The target is a BON domain-containing protein from Phenylobacterium.

Target sequence: MPELAIYPISDLRIRVEVQDRLRHTPGLDASDIEVKVDHCEVRLGGVVWSDADALRAVAVAVAVDGVKRVKNTLLVQAKRGGMGTGFLAP

Starting antibody Fv, with heavy (HC) and light (LC) chains each numbered sequentially: VH: EVQLVESGGGLVQPGGSLRLSCAASGFTSDAYIVHWVRKAPGKGLEWVARIVPLVDDTRYADSVKGRFTISADTSKNTAYLQMNSLRAEDTAVYYCSRLVFTLSGWVEYWGQGTLVTVSS VL: DIQMTQSPSSLSASVGDRVTITCRASQDDDIYVAWYQEKPGKAPKLLIYSTDKLESGVPSRFSGSRSGTDFTLTISSLQPEDFATYYCQQDDNYPYTFGQGTKVEIK

Here is the predicted structure of the unmutated complex.
């Protein structure tokens, strides 16, 4: 259908590239990161396990060609297991 | 205490080369952007180049593409601007700035600048 | 590329005056604009980010706004320390472009 050809191809390319770069960033656990793109604005959501990883995800996303802005809505949770208590979902 | 210190400016003839350094101290995060911005005499601010060191991603203004190279040595917490084939219009005070990401946004830091003069 | 056309190039004003500086973007894109203050011999200082957000530590007499492709910096009551050159910058679209600057001088 021609209607599929009119949505913003640049947003799709950006989303795929952000997801790909996040997956391939050494030392970053991106398995629970959600990526949404609208009018070249990247929104990072979901869960990471440290402040450093949230900030690294932002740095990865801002480097992608065509990205205008990155909004960080990542939830930073303490790691489960070991000596600590797990994070309980709200 | 966070500091950015530029160095490497000086007088050079047209066609020459210089390497500017932007040494950072007091930073512990690897999630940041480094920009070079210049101000030519009697002119306004001009963005020159930026690097995202974590992913080694670089961008350049058209006026410097092919002549300037931005790089970073994260082990030394230092960014560089290699300037080749210098022209009179490259004469300016060069500032480095560092945009450091935080959970709520970012914080922007600037050095005090280093003067580059390209003159015969 | 988005060019930012800043006006006026200079103005003379007295302490207490309301000062308005405008930047016009060459395209009606969804962009954000930052405003910087520059004083001789000093690095630029960020005043306003994301078009209308006041940077921490910046006095509330500074404000930013947008109407269409026109972005405005307003100083509600000019103070002696505000005599400087002001620049707008769009920082969403590579390459990141500055306006040509507005010098605010003592009348």
């Amino acid at each position: 259908m021609p209607e599929l050809a009119i949505y913003p191809i640049s947003d799709l390319r950006i989303r795929v590239e952000v997801q790909d770069r996040l997956r391939h960033t050494p030392g970053l656990d991106a398995s629970d990161i959600e990526v949404k793109v609208d009018h070249c604005e990247v929104r990072l959501g979901g869960v990471v396990w440290s402040d450093a990883d949230a900030l690294r995800a932002v740095a990865v996303a801002v480097a992608v060609d065509g990205v205008k802005r990155v909004k960080n809505t990542l939830l930073v949770q303490a790691k489960r297991g070991g000596m600590g208590t797990g994070f309980l979902a709200p | 205490e966070v500091q950015l210190v530029e160095s490497g400016g000086g007088l050079v003839q047209p066609g020459g080369s210089l390497r500017l350094s932007c040494a950072a101290s007091g930073f512990t995060s690897d999630a940041y952007i480094v920009h070079w911005v210049r101000k030519a005499p009697g002119k306004g601010l001009e963005w020159v180049a930026r690097i995202v060191p974590l992913v080694d991603d670089t961008r350049y203004a058209d006026s410097v593409k092919g002549r300037f190279t931005i790089s970073a040595d994260t082990s030394k917490n230092t960014a560089y601007l290699q300037m080749n084939s210098l022209r009179a219009e490259d004469t300016a005070v060069y500032y480095c700035s560092r945009l450091v990401f935080t959970l709520s946004g970012w914080v922007e830091y600037w050095g005090q600048g280093t003067l580059v003069t390209v003159s015969s | 590329d988005i060019q930012m056309t800043q006006s006026p190039s200079s103005l003379s004003a007295s302490v207490g005056d309301r000062v308005t500086i405008t930047c016009r973007a060459s395209q009606d894109d969804d962009i954000y604009v930052a405003w910087y203050q520059e004083k001789p011999g000093k690095a630029p200082k960020l005043l306003i980010y994301s078009t209308d957000k006041l940077e921490s530590g910046v006095p509330s007499r500074f404000s930013g706004s947008r109407s269409g492709t026109d972005f405005t910096l307003t100083i509600s009551s000019l103070q002696p320390e505000d005599f400087a050159t002001y620049y707008c910058q769009q920082d969403d679209n590579y390459p990141y472009t500055f306006g040509q600057g507005t010098k605010v001088e003592i009348k």

All structures and binding changes here come from a model's predictions of the interface, not from measurement.

## Mutant 1

Together, HC Asp30→Ala, HC Leu54→Ile and LC Tyr32→Asn are predicted to be deleterious. HC Ala30 gives up a salt bridge to target Arg56, although HC Ile54 still lies against that arginine. LC Asn32 loses the tyrosine's packing against target Arg69, and HC Arg59 loses its hydrogen bond to the target backbone. Any of these losses could contribute.

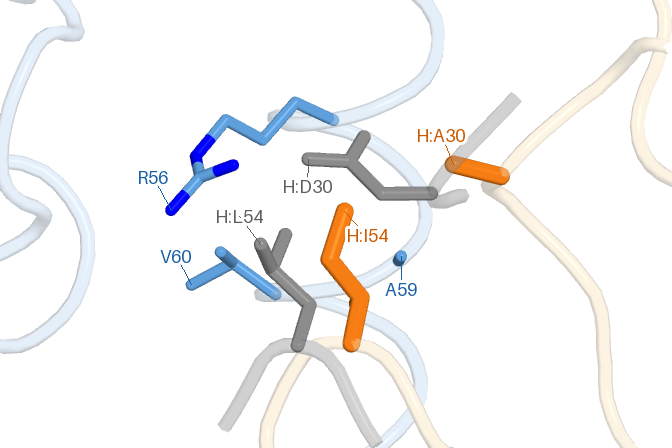
HC Leu54→Ile and Asp30→Ala near target Arg56, Ala59 and Val60, with old side chains gray, new ones orange and target residues blue. Dashes in these pictures mark polar contacts in a single prediction; the text goes by what most predictions agree on, which may be fewer bonds.

## Mutant 2

HC Asp57→Leu ranks far lower than the working design, still the starting antibody. Leucine touches target Arg21 and Ala63 but cannot keep the aspartate's salt bridge to Arg21, a plausible cost. Nearby, HC Leu54 reaches target Thr25 and HC Arg59 trades its hydrogen bond for a salt bridge to target Asp65, without making up the difference.

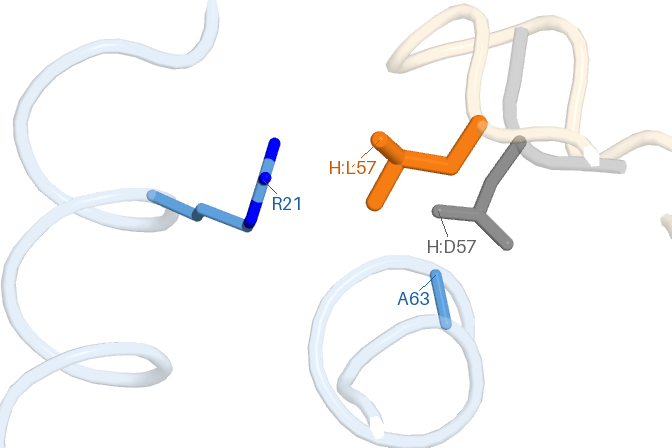
HC Asp57→Leu beside target Arg21 and Ala63.

## Mutant 3

With HC Asp57→Lys and HC Arg59→Lys, predicted affinity is much lower. HC Lys57 puts a positive charge beside target Arg21, probably turning attraction into repulsion. HC Lys59 pairs with target Asp65, whereas the arginine bonded to the backbone of target Ala63.

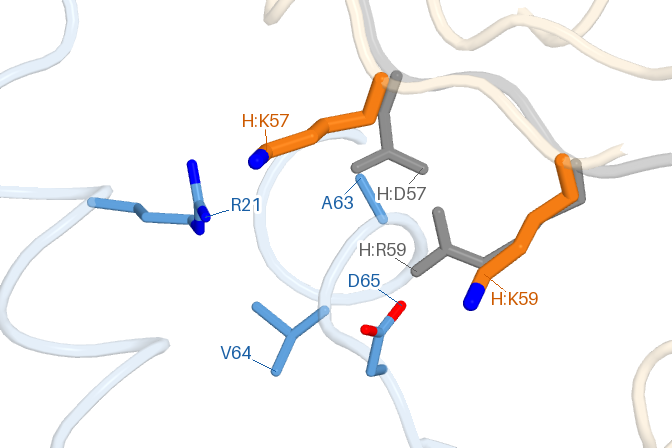
HC Asp57→Lys and Arg59→Lys with target Arg21, Ala63, Val64 and Asp65.

## Mutant 4

HC Asp30→Tyr is expected to give a much weaker binder. The aspartate packs against target Arg56 and complements its charge, which a neutral ring cannot do. The mutant cannot be placed reliably on the target, so lost charge and added bulk remain only possible causes.

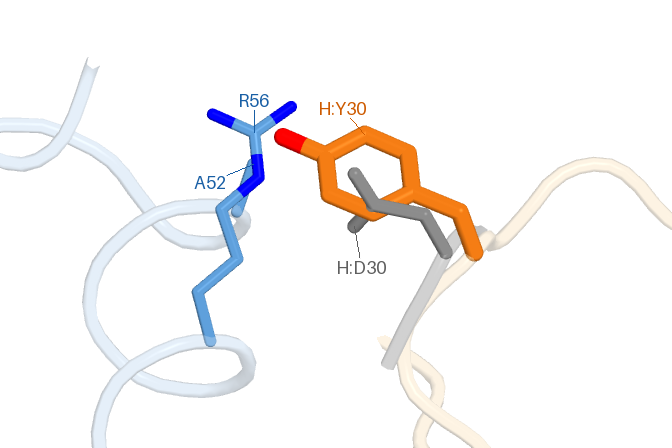
HC Asp30→Tyr overlaid on the earlier pose, near target Ala52 and Arg56.

## Mutant 5

LC Asn93→Tyr is predicted to be neutral. Asparagine only grazes target Lys68, whereas tyrosine packs against it and forms a hydrogen bond. Extra contact does not always improve a design, and the replacement is not kept.

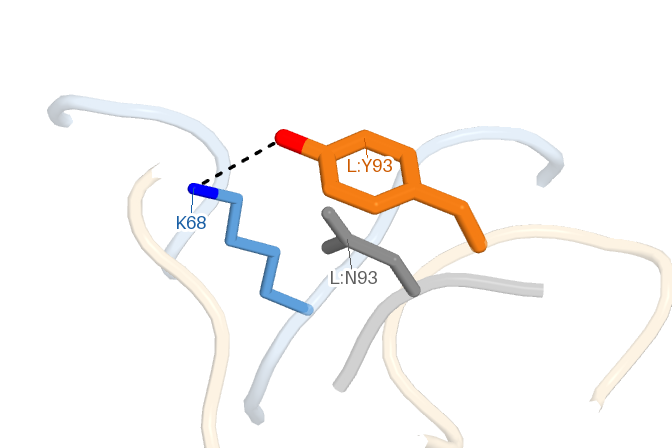
LC Asn93→Tyr next to target Lys68.

## Mutant 6

Alone, HC Arg59→Lys ranks about level with the working design and is not adopted. A salt bridge to target Asp65 replaces the hydrogen bond to the backbone of target Ala63, apparently an even trade. This points to HC Lys57 as the main liability in mutant 3.

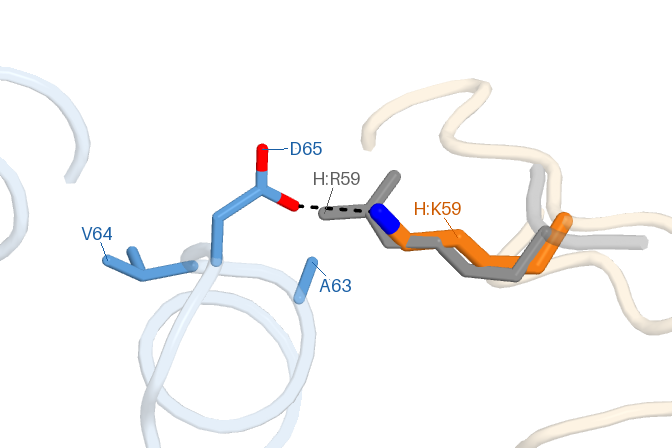
HC Arg59→Lys near target Ala63, Val64 and Asp65.

## Mutant 7

Combining HC Arg59→Ser, HC Phe101→Ala and LC Asp30→Leu is predicted to be strongly deleterious. The original residues supply, respectively, the hydrogen bond to target Ala63, a ring covering target Val58, Ala59 and Val62, and a salt bridge to target Arg69. Polar and hydrophobic anchors are removed at once, and with no dependable structure for the mutant, their shares cannot be separated.

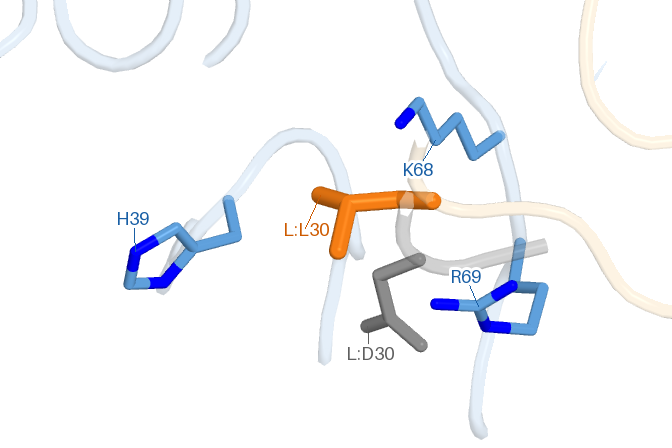
LC Asp30→Leu overlaid on the earlier pose, with target His39, Lys68 and Arg69.

## Mutant 8

HC Arg59→Pro with LC Asp30→Gly ranks far lower. The side chains that bond to target Ala63 and Arg69 disappear, and the binding geometry becomes uncertain. Proline restricts a backbone while glycine loosens it, so altered loop shape may also matter.

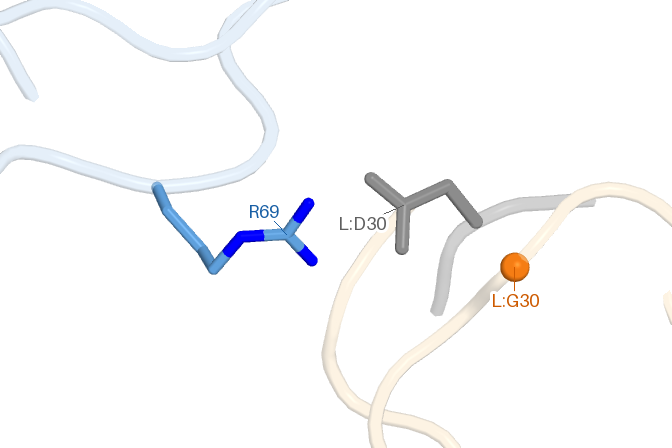
LC Asp30→Gly superimposed on the earlier pose, beside target Arg69.

## Mutant 9

HC Leu103→Phe leaves predicted affinity essentially unchanged. Both side chains touch target Asp51, but the ring exchanges target Leu55 for Ala54 and Val76. One set of nonpolar contacts seems to substitute for another, and the working design keeps leucine.

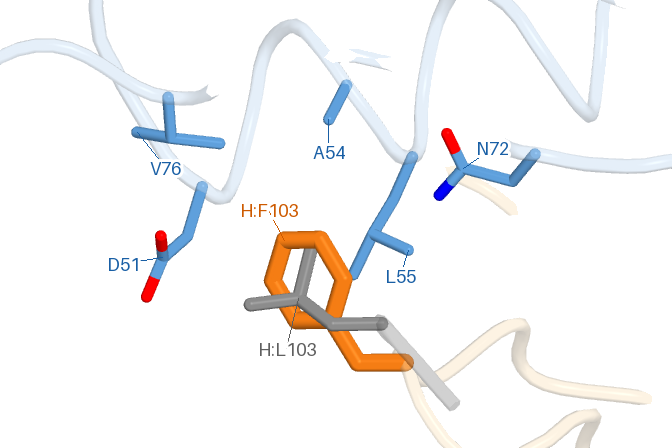
HC Leu103→Phe among target Asp51, Ala54, Leu55, Asn72 and Val76.

## Mutant 10

The HC Val52→Phe mutant is expected to be a far weaker binder. Valine sits against Ala59 and Ala63 on a target helix. Such small residues allow a close approach that may leave no room for a ring, though the mutant's placement is too uncertain to confirm a clash.

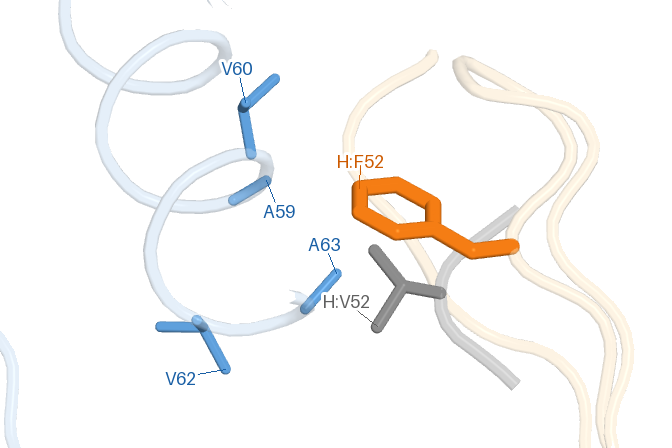
HC Val52→Phe with target Ala59, Val60, Val62 and Ala63.

## Mutant 11

Predicted affinity is lower with HC Asp30→Ser and HC Ala31→Leu. Serine loses the salt bridge to target Arg56 and only brushes target Leu55. Leucine extends the alanine's contact with Leu55 to target Val58 and Ala59, but the antibody sits differently. The lost charge, the added bulk or both could be responsible.

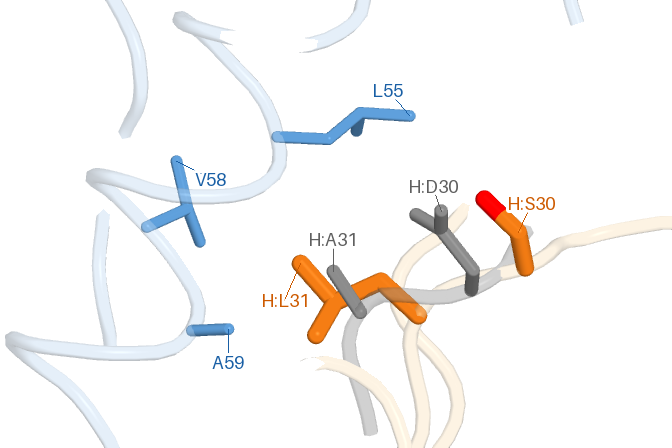
HC Ala31→Leu and Asp30→Ser near target Leu55, Val58 and Ala59, with the old binder overlaid on the new pose.

## Mutant 12

HC Asp57→Trp, HC Phe101→Tyr and LC Asp29→Glu together rank much lower. Tryptophan removes the acidic partner of target Arg21, and tyrosine adds a hydroxyl to a ring that faces nonpolar helix residues. LC Asp29 has no stable contact to lose. No trustworthy structure emerges to show which replacement matters most.

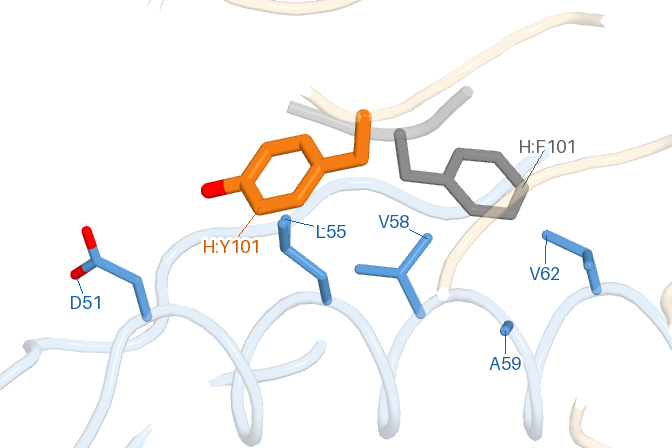
HC Phe101→Tyr overlaid on the earlier pose, with target Asp51, Leu55, Val58, Ala59 and Val62.

## Mutant 13

LC Ile31→Gln is predicted to be beneficial and enters the working design. Neither side chain holds a contact with the target, so the effect appears indirect. LC Asp29 gains a salt bridge and a backbone hydrogen bond to target Lys68, while HC Arg59 gains a salt bridge to target Asp65. Glutamine may help its loop present the neighboring acid more favorably.

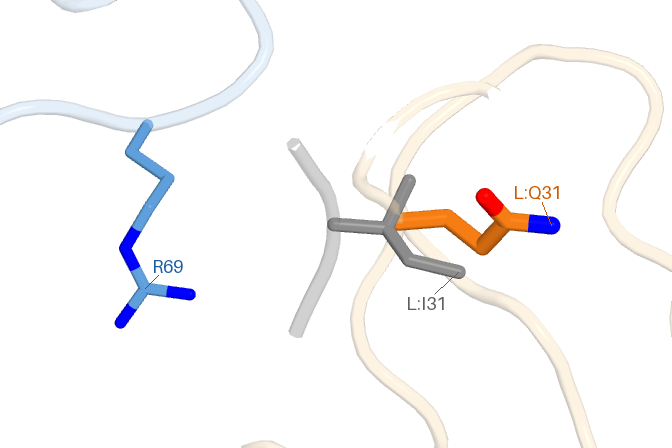
LC Ile31→Gln shown with target Arg69.

## Mutant 14

Adding HC Val55→Ile and HC Phe101→Leu to the new working design lowers predicted affinity sharply. Isoleucine keeps target Val60 and adds Ala59, but leucine retains only Val58 of the ring's target partners, and the antibody shifts. Reduced coverage of the helix is a plausible cause, although neither replacement is tested alone.

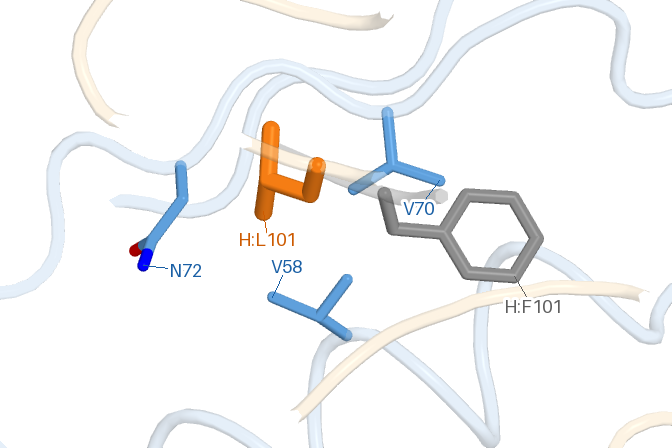
HC Phe101→Leu near target Val58, Val70 and Asn72, with the old binder overlaid on the new pose.

## Mutant 15

HC Trp106→Tyr with LC Tyr32→Glu is expected to give a stronger binder, and both are carried forward. HC position 106 makes no lasting target contact with either residue. LC Glu32 packs against target Arg69 as tyrosine did, while LC Asp30 gains a backbone hydrogen bond to Arg69 and recovers the salt bridge seen in the starting design. A better-seated loop may explain the gain, but either replacement could contribute.

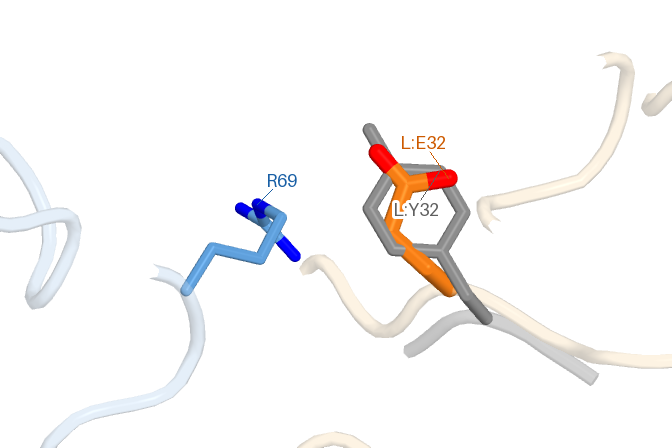
LC Tyr32→Glu beside target Arg69.

## Mutant 16

HC Thr102→Trp is predicted to be highly deleterious and is dropped. Threonine scarcely reaches target Leu55, but it lies between HC Phe101 and Leu103, which both pack against the target. A bulky indole might disturb that loop, though the new contacts cannot be modelled with confidence.

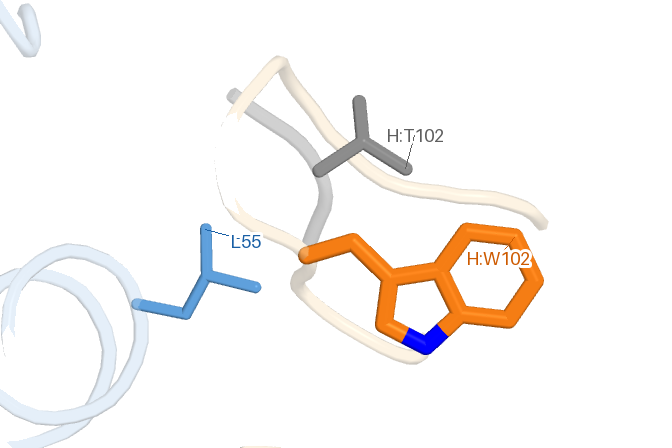
HC Thr102→Trp superimposed on the earlier pose, near target Leu55.

## Mutant 17

The mutant carrying HC Leu54→Phe, HC Gly105→Asn and LC Glu32→Arg ranks higher and becomes the working design. HC Phe54 keeps the leucine's contact with target Arg56 and spreads onto Thr25, Ala59 and Val60. HC Asn105, like the glycine, has no persistent contact, but nearby HC Leu103 gains a backbone hydrogen bond to target Asn72.

There are apparent costs: LC Arg32 still packs against target Arg69 but brings a like charge close, and HC Asp57 loses its salt bridge to target Arg21. The broader packing and new hydrogen bond may outweigh these, though no replacement is isolated.

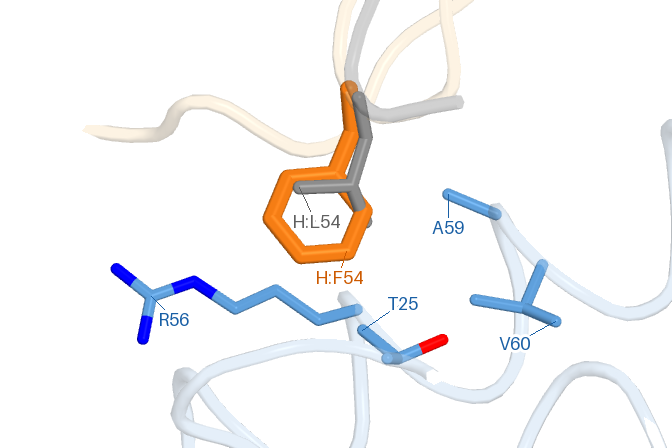
HC Leu54→Phe among target Thr25, Arg56, Ala59 and Val60.

## What the predictions favor

Mutant 17 is the best design overall and ranks far higher than the start. It carries HC Leu54→Phe, Gly105→Asn and Trp106→Tyr, with LC Ile31→Gln and Tyr32→Arg.

Final sequence: VH: EVQLVESGGGLVQPGGSLRLSCAASGFTSDAYIVHWVRKAPGKGLEWVARIVPFVDDTRYADSVKGRFTISADTSKNTAYLQMNSLRAEDTAVYYCSRLVFTLSNYVEYWGQGTLVTVSS VL: DIQMTQSPSSLSASVGDRVTITCRASQDDDQRVAWYQEKPGKAPKLLIYSTDKLESGVPSRFSGSRSGTDFTLTISSLQPEDFATYYCQQDDNYPYTFGQGTKVEIK

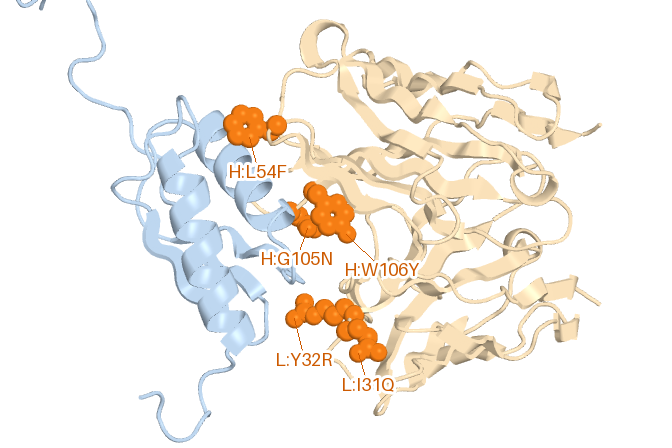
The final complex, with the target pale blue, the binder pale orange and side chains that differ from the start as orange spheres.

The predictions favor a fitted nonpolar surface over the target helix from Leu55 to Ala63. The best design supplies rings at HC 54 and 101 and aliphatic side chains at HC 31, 33, 52 and 55, while HC 103 accepts leucine or phenylalanine.

Around that patch, they favor acids facing the target's basic residues: HC Asp30 at Arg56, and LC Asp29, Asp30 and Asp92 at Lys68 and Arg69. Aspartate is also preferred at HC 57, even though its salt bridge does not persist. HC 59 takes arginine or lysine, and at LC 32, reaching target Arg69 may matter more than charge.

They argue against bulky rings at HC 30, 52 and 102, and against leucine or lysine at HC 57. Less certainly, because the evidence comes from combined replacements, they also discourage giving up HC Phe101 or LC Asp30.